# Reshaping a minibinder against anti-sigma F factor

Our target is anti-sigma F factor from Geobacillus stearothermophilus, a protein that holds a sporulation sigma factor in check. The site is a glutamate-rich strand, together with the helices and loops beside it.

Target sequence: MRNEMHLQFSARSENESFARVTVAAFVAQLDPTTDELTEIKTVVSEAVTNAIIHGYNNDPNGIVSISVIIEDGVVHLTVRDEGVGIPDIEEARQPLFTTKPELERSGMGFTIMENFMDEVIVESEVNKGTTVYLKKAYCEKQTLCN

We begin with this 81-residue minibinder: HEEEFIEFKTIEELMRFLREFRRLFKKLLRVRMEFIRYPNGIVKIYIKFIYEEGGRLIELEVRIIFDQKTGELEIKLRIRR

Structure prediction before any mutation:
């Protein structure tokens, strides 16, 4: 069973909360736990804030696009901007939670998105913008999580 | 086509290399990063950088495989000019 929604809004900071709530409401059809719902809200907030602030520098003429597809208990979330592109990976390092102490001891930090999602894909090109794809399987509604 | 392959023992060594590479090659045009967590405890990270130098493209591809169960870590980098 597939369901999807798409939304677009201007790169204004007040629209971040609209995006976060709307995506969470759509994902709620999977009956996620409170923690799972909080995780998706946090991920959406991070992705949208990056688009508004780093992509567009709060230029309200910028458009942020979000796509959410739910298929077989799997959420596919895409956040896209057409801003300046190319996040500085070294300067964009964030405090991260890891899923394993071994990886944390190796000195590798993950973004909030990588901590909560099963898959994160980021594509960015200078002056063309950035697209973030995020995938999470919610096994409570599916017998297969492969 | 020139290709160079480098292996690293730690993430710190990789990050130090990437930081120095970025300082030398300031025209970063594209980045693609993939993070995948598999059910069996394998984490794979792929990063592809496209740099421009003197009208030529330089491709930097990083592969990290971390086995959460064993603690094994594999870090490979390919540079293609």

Every structure and outcome here is computed, and none has been checked at the bench. Each round makes substitutions in the best design so far, which we call the reference.

## Round 1: V31N

The binder's second strand runs alongside the target's strand, and there V31 shares a backbone hydrogen bond with target S124. With asparagine in its place, the design is predicted to bind worse.

N31 keeps that bond, touches target I89 and hydrogen-bonds to the backbone of I86 and P87, but the binder shifts. The added bonds may not repay the cost of taking an amide out of water.

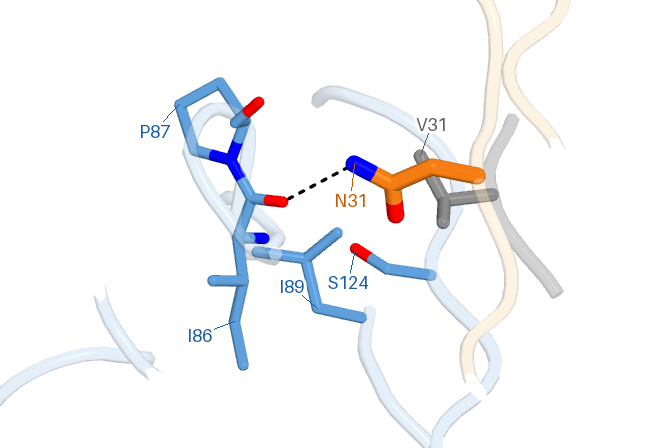
V31N near target I86, P87, I89 and S124, with the old side chain gray, the new one orange and target residues blue. Throughout, dashed lines are the polar contacts of just the one model drawn; the text follows the consensus of the predictions, so the two can differ.

## Round 2: L28K, M33L and E34I

Binder L28, in a loop, rests on target I86. On the second strand, M33 pairs with the backbone of target V122, and E34 lies against I121. Predicted binding is far worse.

No reliable arrangement of the complex emerges, so we cannot single out a culprit.

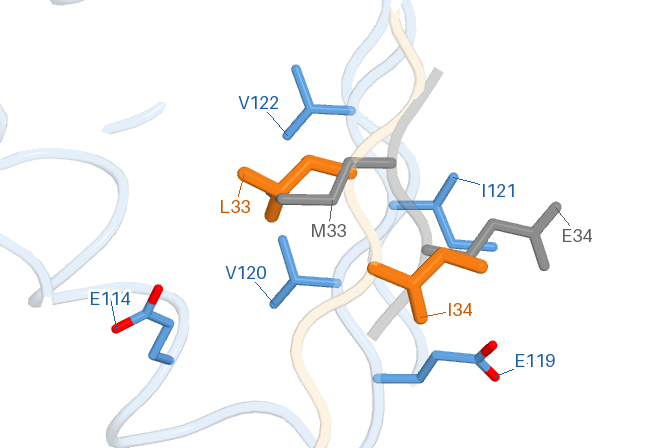
M33L and E34I with target E114 and E119 through V122.

## Round 3: R30K

R30, on the binder's second strand, leans on target E125. Lysine is predicted to bind slightly better, and this variant becomes the reference.

K30 still touches E125 and adds a salt bridge to target E123. Perhaps lysine places its charge a little more comfortably between these glutamates.

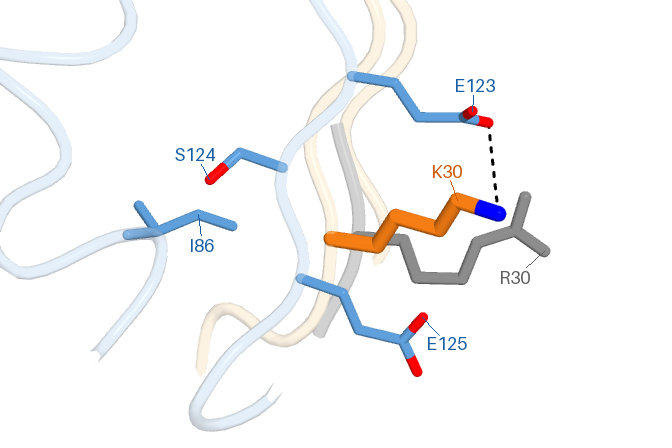
R30K beside target E123, S124 and E125.

## Round 4: F35Y

Further along that strand, binder F35 sits against target F110, E114 and V120, pairing with the V120 backbone. Add a hydroxyl, and the design is predicted to bind far worse.

Y35 keeps the pairing and hydrogen-bonds to target T99, but leaves F110 as the binder moves. The hydroxyl's need for a partner may pull the rigid ring out of place.

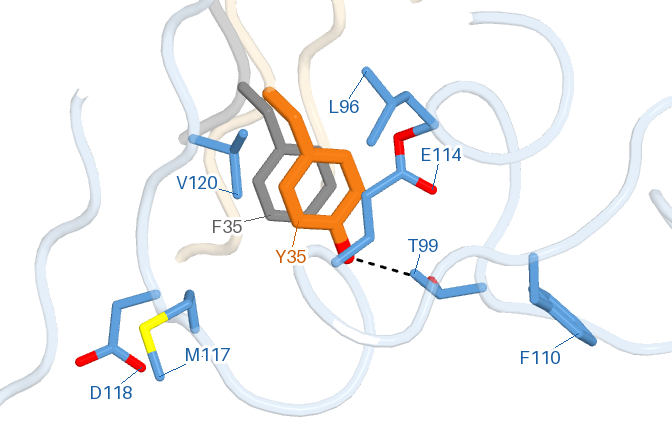
F35Y among target T99, F110, E114 and V120.

## Round 5: L28P, F35Y and I64T

Here the same tyrosine accompanies substitutions at binder L28, which touches target I86, and fourth-strand I64, which touches target M108. The combination is predicted to bind worse.

The binder shifts: P28 only grazes target I89 and V126, Y35 meets T98 and E114, and T64 finds no lasting partner. Lost hydrophobic packing is plausible, though the effects are entangled.

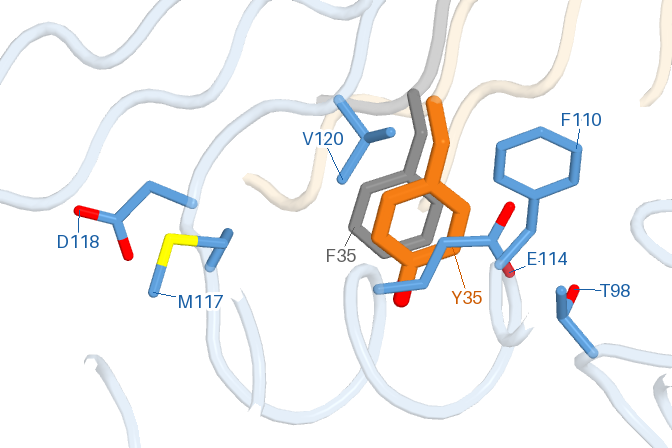
F35Y with target T98, F110, E114 and V120.

## Round 6: K30Q

Binder K30 contacts target E125 and forms a salt bridge with E123. Glutamine, similar in reach but neutral, makes predicted binding far worse.

Q30 retains only E125. Since arginine and lysine both fare much better, positive charge probably matters beside this acidic patch.

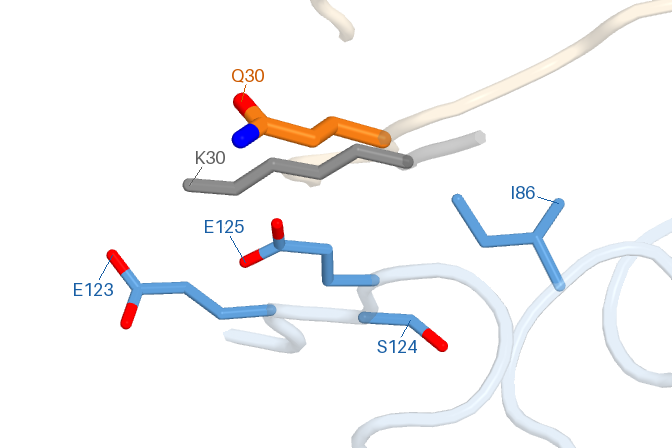
K30Q beside target E123 and E125.

## Round 7: R19K, R22W and I45P

On the binder's first helix, R19 brushes target E90 and R22 forms a salt bridge with D88. Third-strand I45 rests on target M108. Replacing all three gives a design predicted to bind far worse.

Its placement is too uncertain to read contacts. Tryptophan removes a charge and proline tends to break strands, so either could contribute.

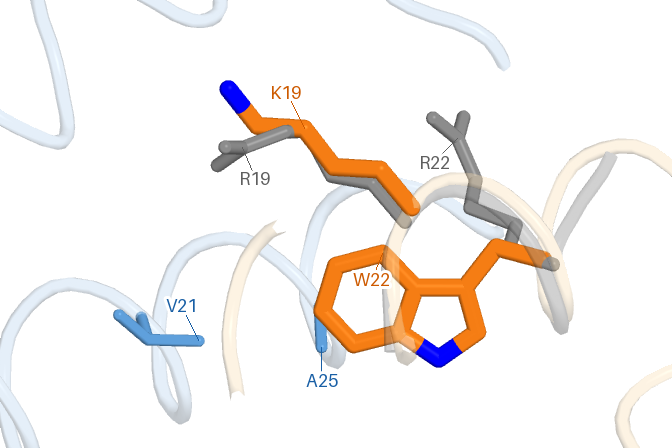
R22W and R19K with target V21 and A25, the old binder overlaid on the new pose.

## Round 8: K30T, M33W and F66L

Binder K30 pairs with the charge of target E123, M33 lies on V122, and fourth-strand F66 touches target S106 and M108. This variant is predicted to bind far worse.

Again there is no trustworthy complex. Losing the charge at 30 echoes round 6, but the bulky tryptophan or smaller leucine could also matter.

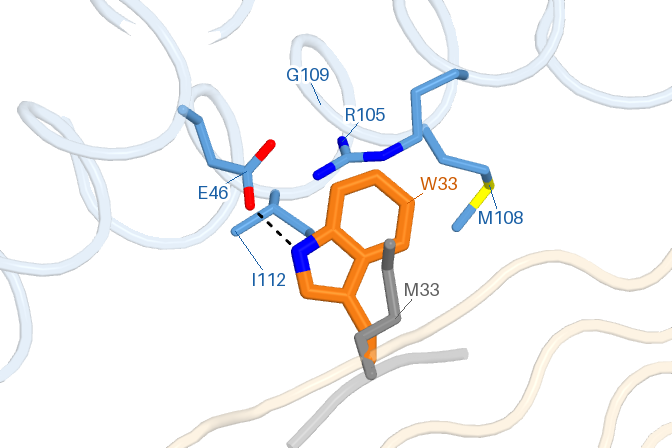
M33W with target R105, M108 and I112, the old binder overlaid on the new pose.

## Round 9: M15S, L29R and I36H

M15, on the binder's helix, contacts target R93 and F97. On the second strand, L29 pairs with the backbone of target V126, and I36 touches E119. Together the substitutions give better predicted binding, and we carry all three forward.

S15 just reaches target Q94, R29 keeps the backbone bond, and H36 adds a hydrogen bond to E119. That bond may help, but this round alone cannot divide the credit.

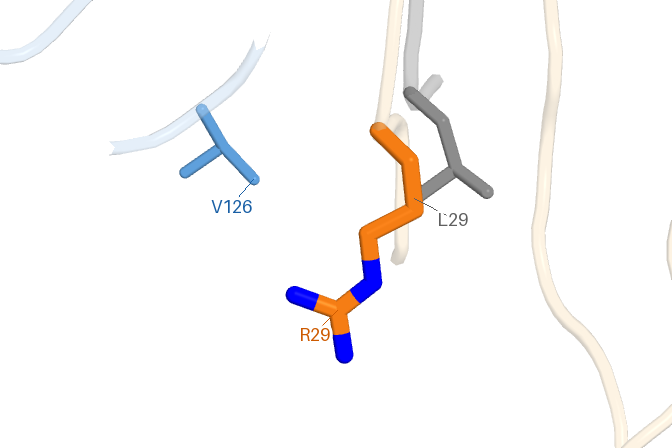
L29R next to target V126.

## Round 10: R37N

Binder R37 lies against target D118, pairs with its backbone, and hydrogen-bonds to the backbone of E114. Asparagine is predicted to bind about equally well, so the reference keeps arginine.

The binder shifts, and N37 holds on to D118 while losing E114. Apparently the long side chain is dispensable while the strands stay paired.

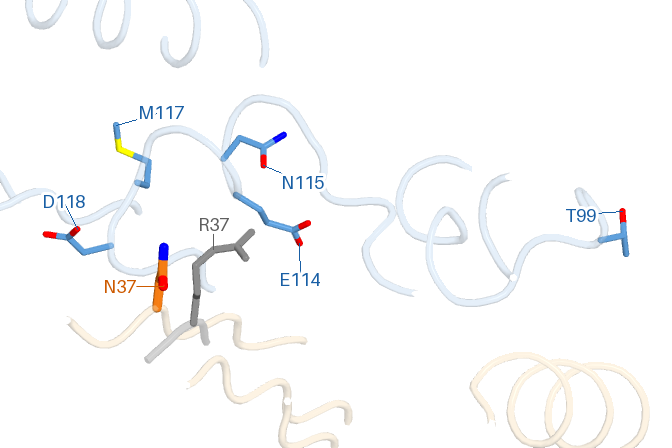
R37N near target E114, M117 and D118.

## Round 11: F49E

F49, on the binder's third strand, makes only glancing contact with target I89. The glutamate variant is predicted to bind better and takes over as the reference.

E49 forms a salt bridge with target R93. We seem to have traded an underused hydrophobic ring for a complementary charge.

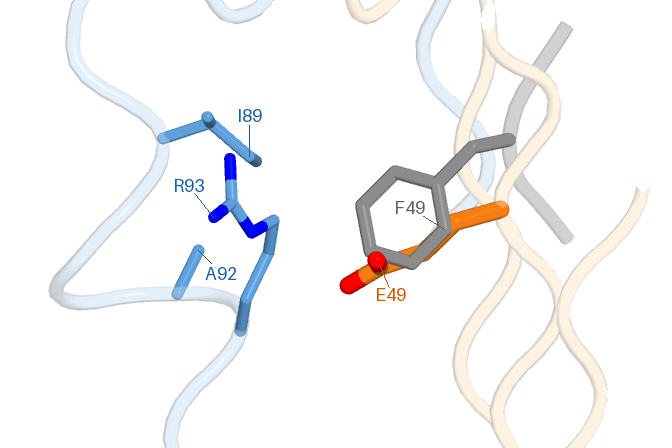
F49E with target I89, A92 and R93.

## Round 12: F35K

Binder F35 now rests on target E114 and V120. Lysine leaves predicted binding essentially unchanged, and phenylalanine stays.

K35 preserves the backbone pairing, touches target L96 and forms a salt bridge with E114. Unlike rigid tyrosine, lysine can bend toward a partner, which may offset losing the ring.

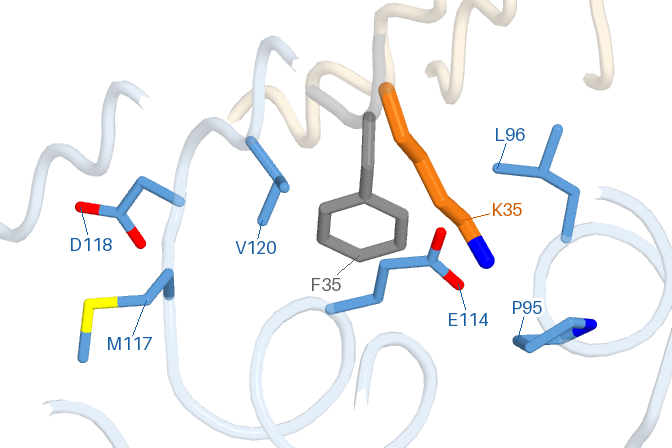
F35K among target L96, E114 and V120.

## Round 13: H36I

Binder H36 hydrogen-bonds to target E119 and touches I121. Going back to isoleucine, we get a design predicted to bind slightly worse.

I36 still touches E119, but the hydrogen bond is gone and the binder shifts. This suggests that histidine supplies a modest part of the gain in round 9.

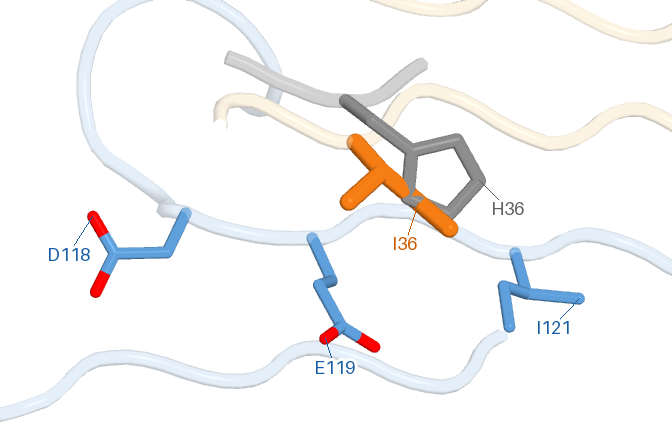
H36I beside target D118, E119 and I121.

## Round 14: I45N

In the current reference, third-strand I45 contacts target T98. With asparagine the design is predicted to bind better, and we keep it.

N45 only skims target R93, F97 and E114. Elsewhere, binder L14, R22 and L28 gain contacts with target L96, I89 and P87 respectively, while K30 loses its salt bridge. The benefit may be indirect, since N45's own contacts do not explain it.

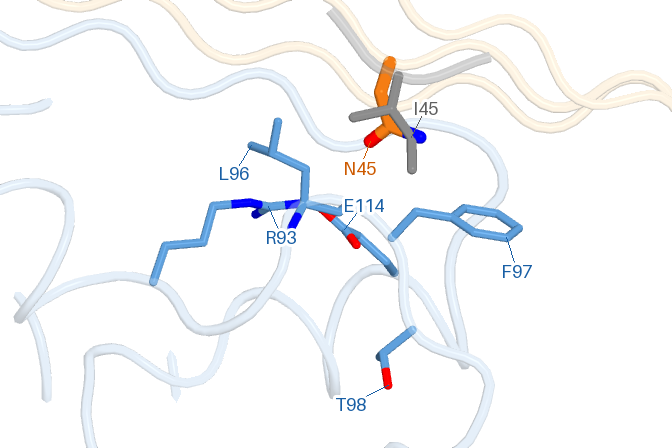
I45N near target R93, F97, T98 and E114.

## Round 15: L14V

L14, on the binder's helix, leans on target L96. Shortening it to valine makes no real difference to predicted binding, so the reference stands.

V14 has no consistent target contact, while binder R19 gains a salt bridge with target E90, which may compensate.

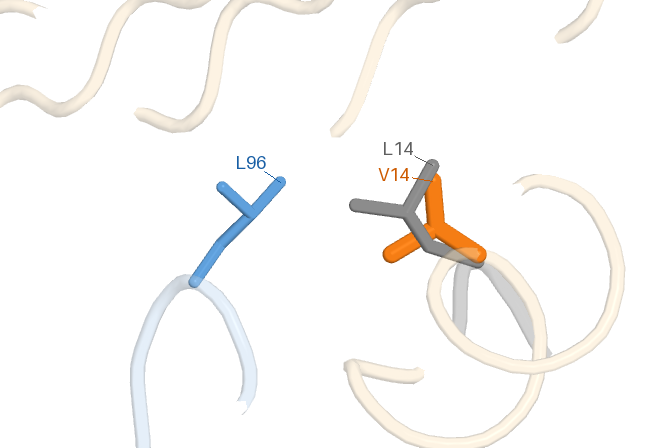
L14V with target L96.

## The design with M15S, L29R, R30K, I36H, I45N and F49E

The best design overall comes from round 14. It is predicted to bind far better than the start, with a confidently modelled interface.

Final sequence: HEEEFIEFKTIEELSRFLREFRRLFKKLRKVRMEFHRYPNGIVKNYIKEIYEEGGRLIELEVRIIFDQKTGELEIKLRIRR

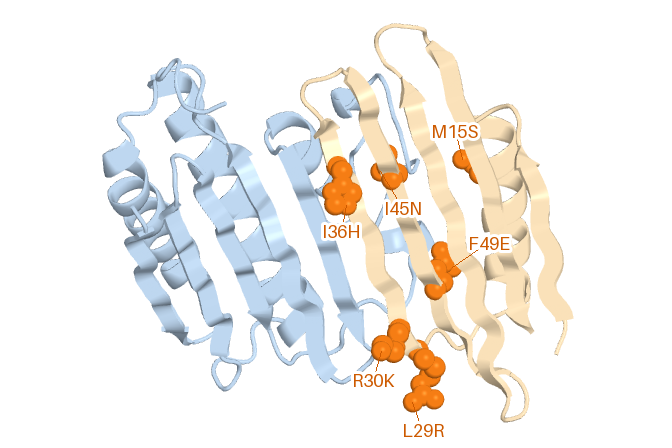
The whole final complex, with the target pale blue, the binder pale orange and side chains that differ from the start as orange spheres.

## What this target wants

The predictions favor a binder strand, residues 29 to 37, paired backbone to backbone with target V126 through D118. Along it, they favor a positive charge at 30, even though its salt bridge comes and goes, and mildly prefer histidine at 36, facing target E119. Position 35 accepts phenylalanine or lysine.

Around that strand, the modelled packing is hydrophobic: binder L28 and V31 meet target I89, M33 meets F110, and I11, L18, I47, I64 and F66 cover target L96 and F97. Binder R22 and R32 answer the charges of target E90 and E123. Most of these positions are not tested alone. On the third strand, the predictions prefer polar residues, asparagine at 45 and glutamate at 49, although E49's salt bridge is absent from the final model.

They disfavor asparagine at 31, tyrosine at 35 and a neutral residue at 30. Proline at 28 or 45 and tryptophan at 22 or 33 also deserve caution, though we see them only in combinations.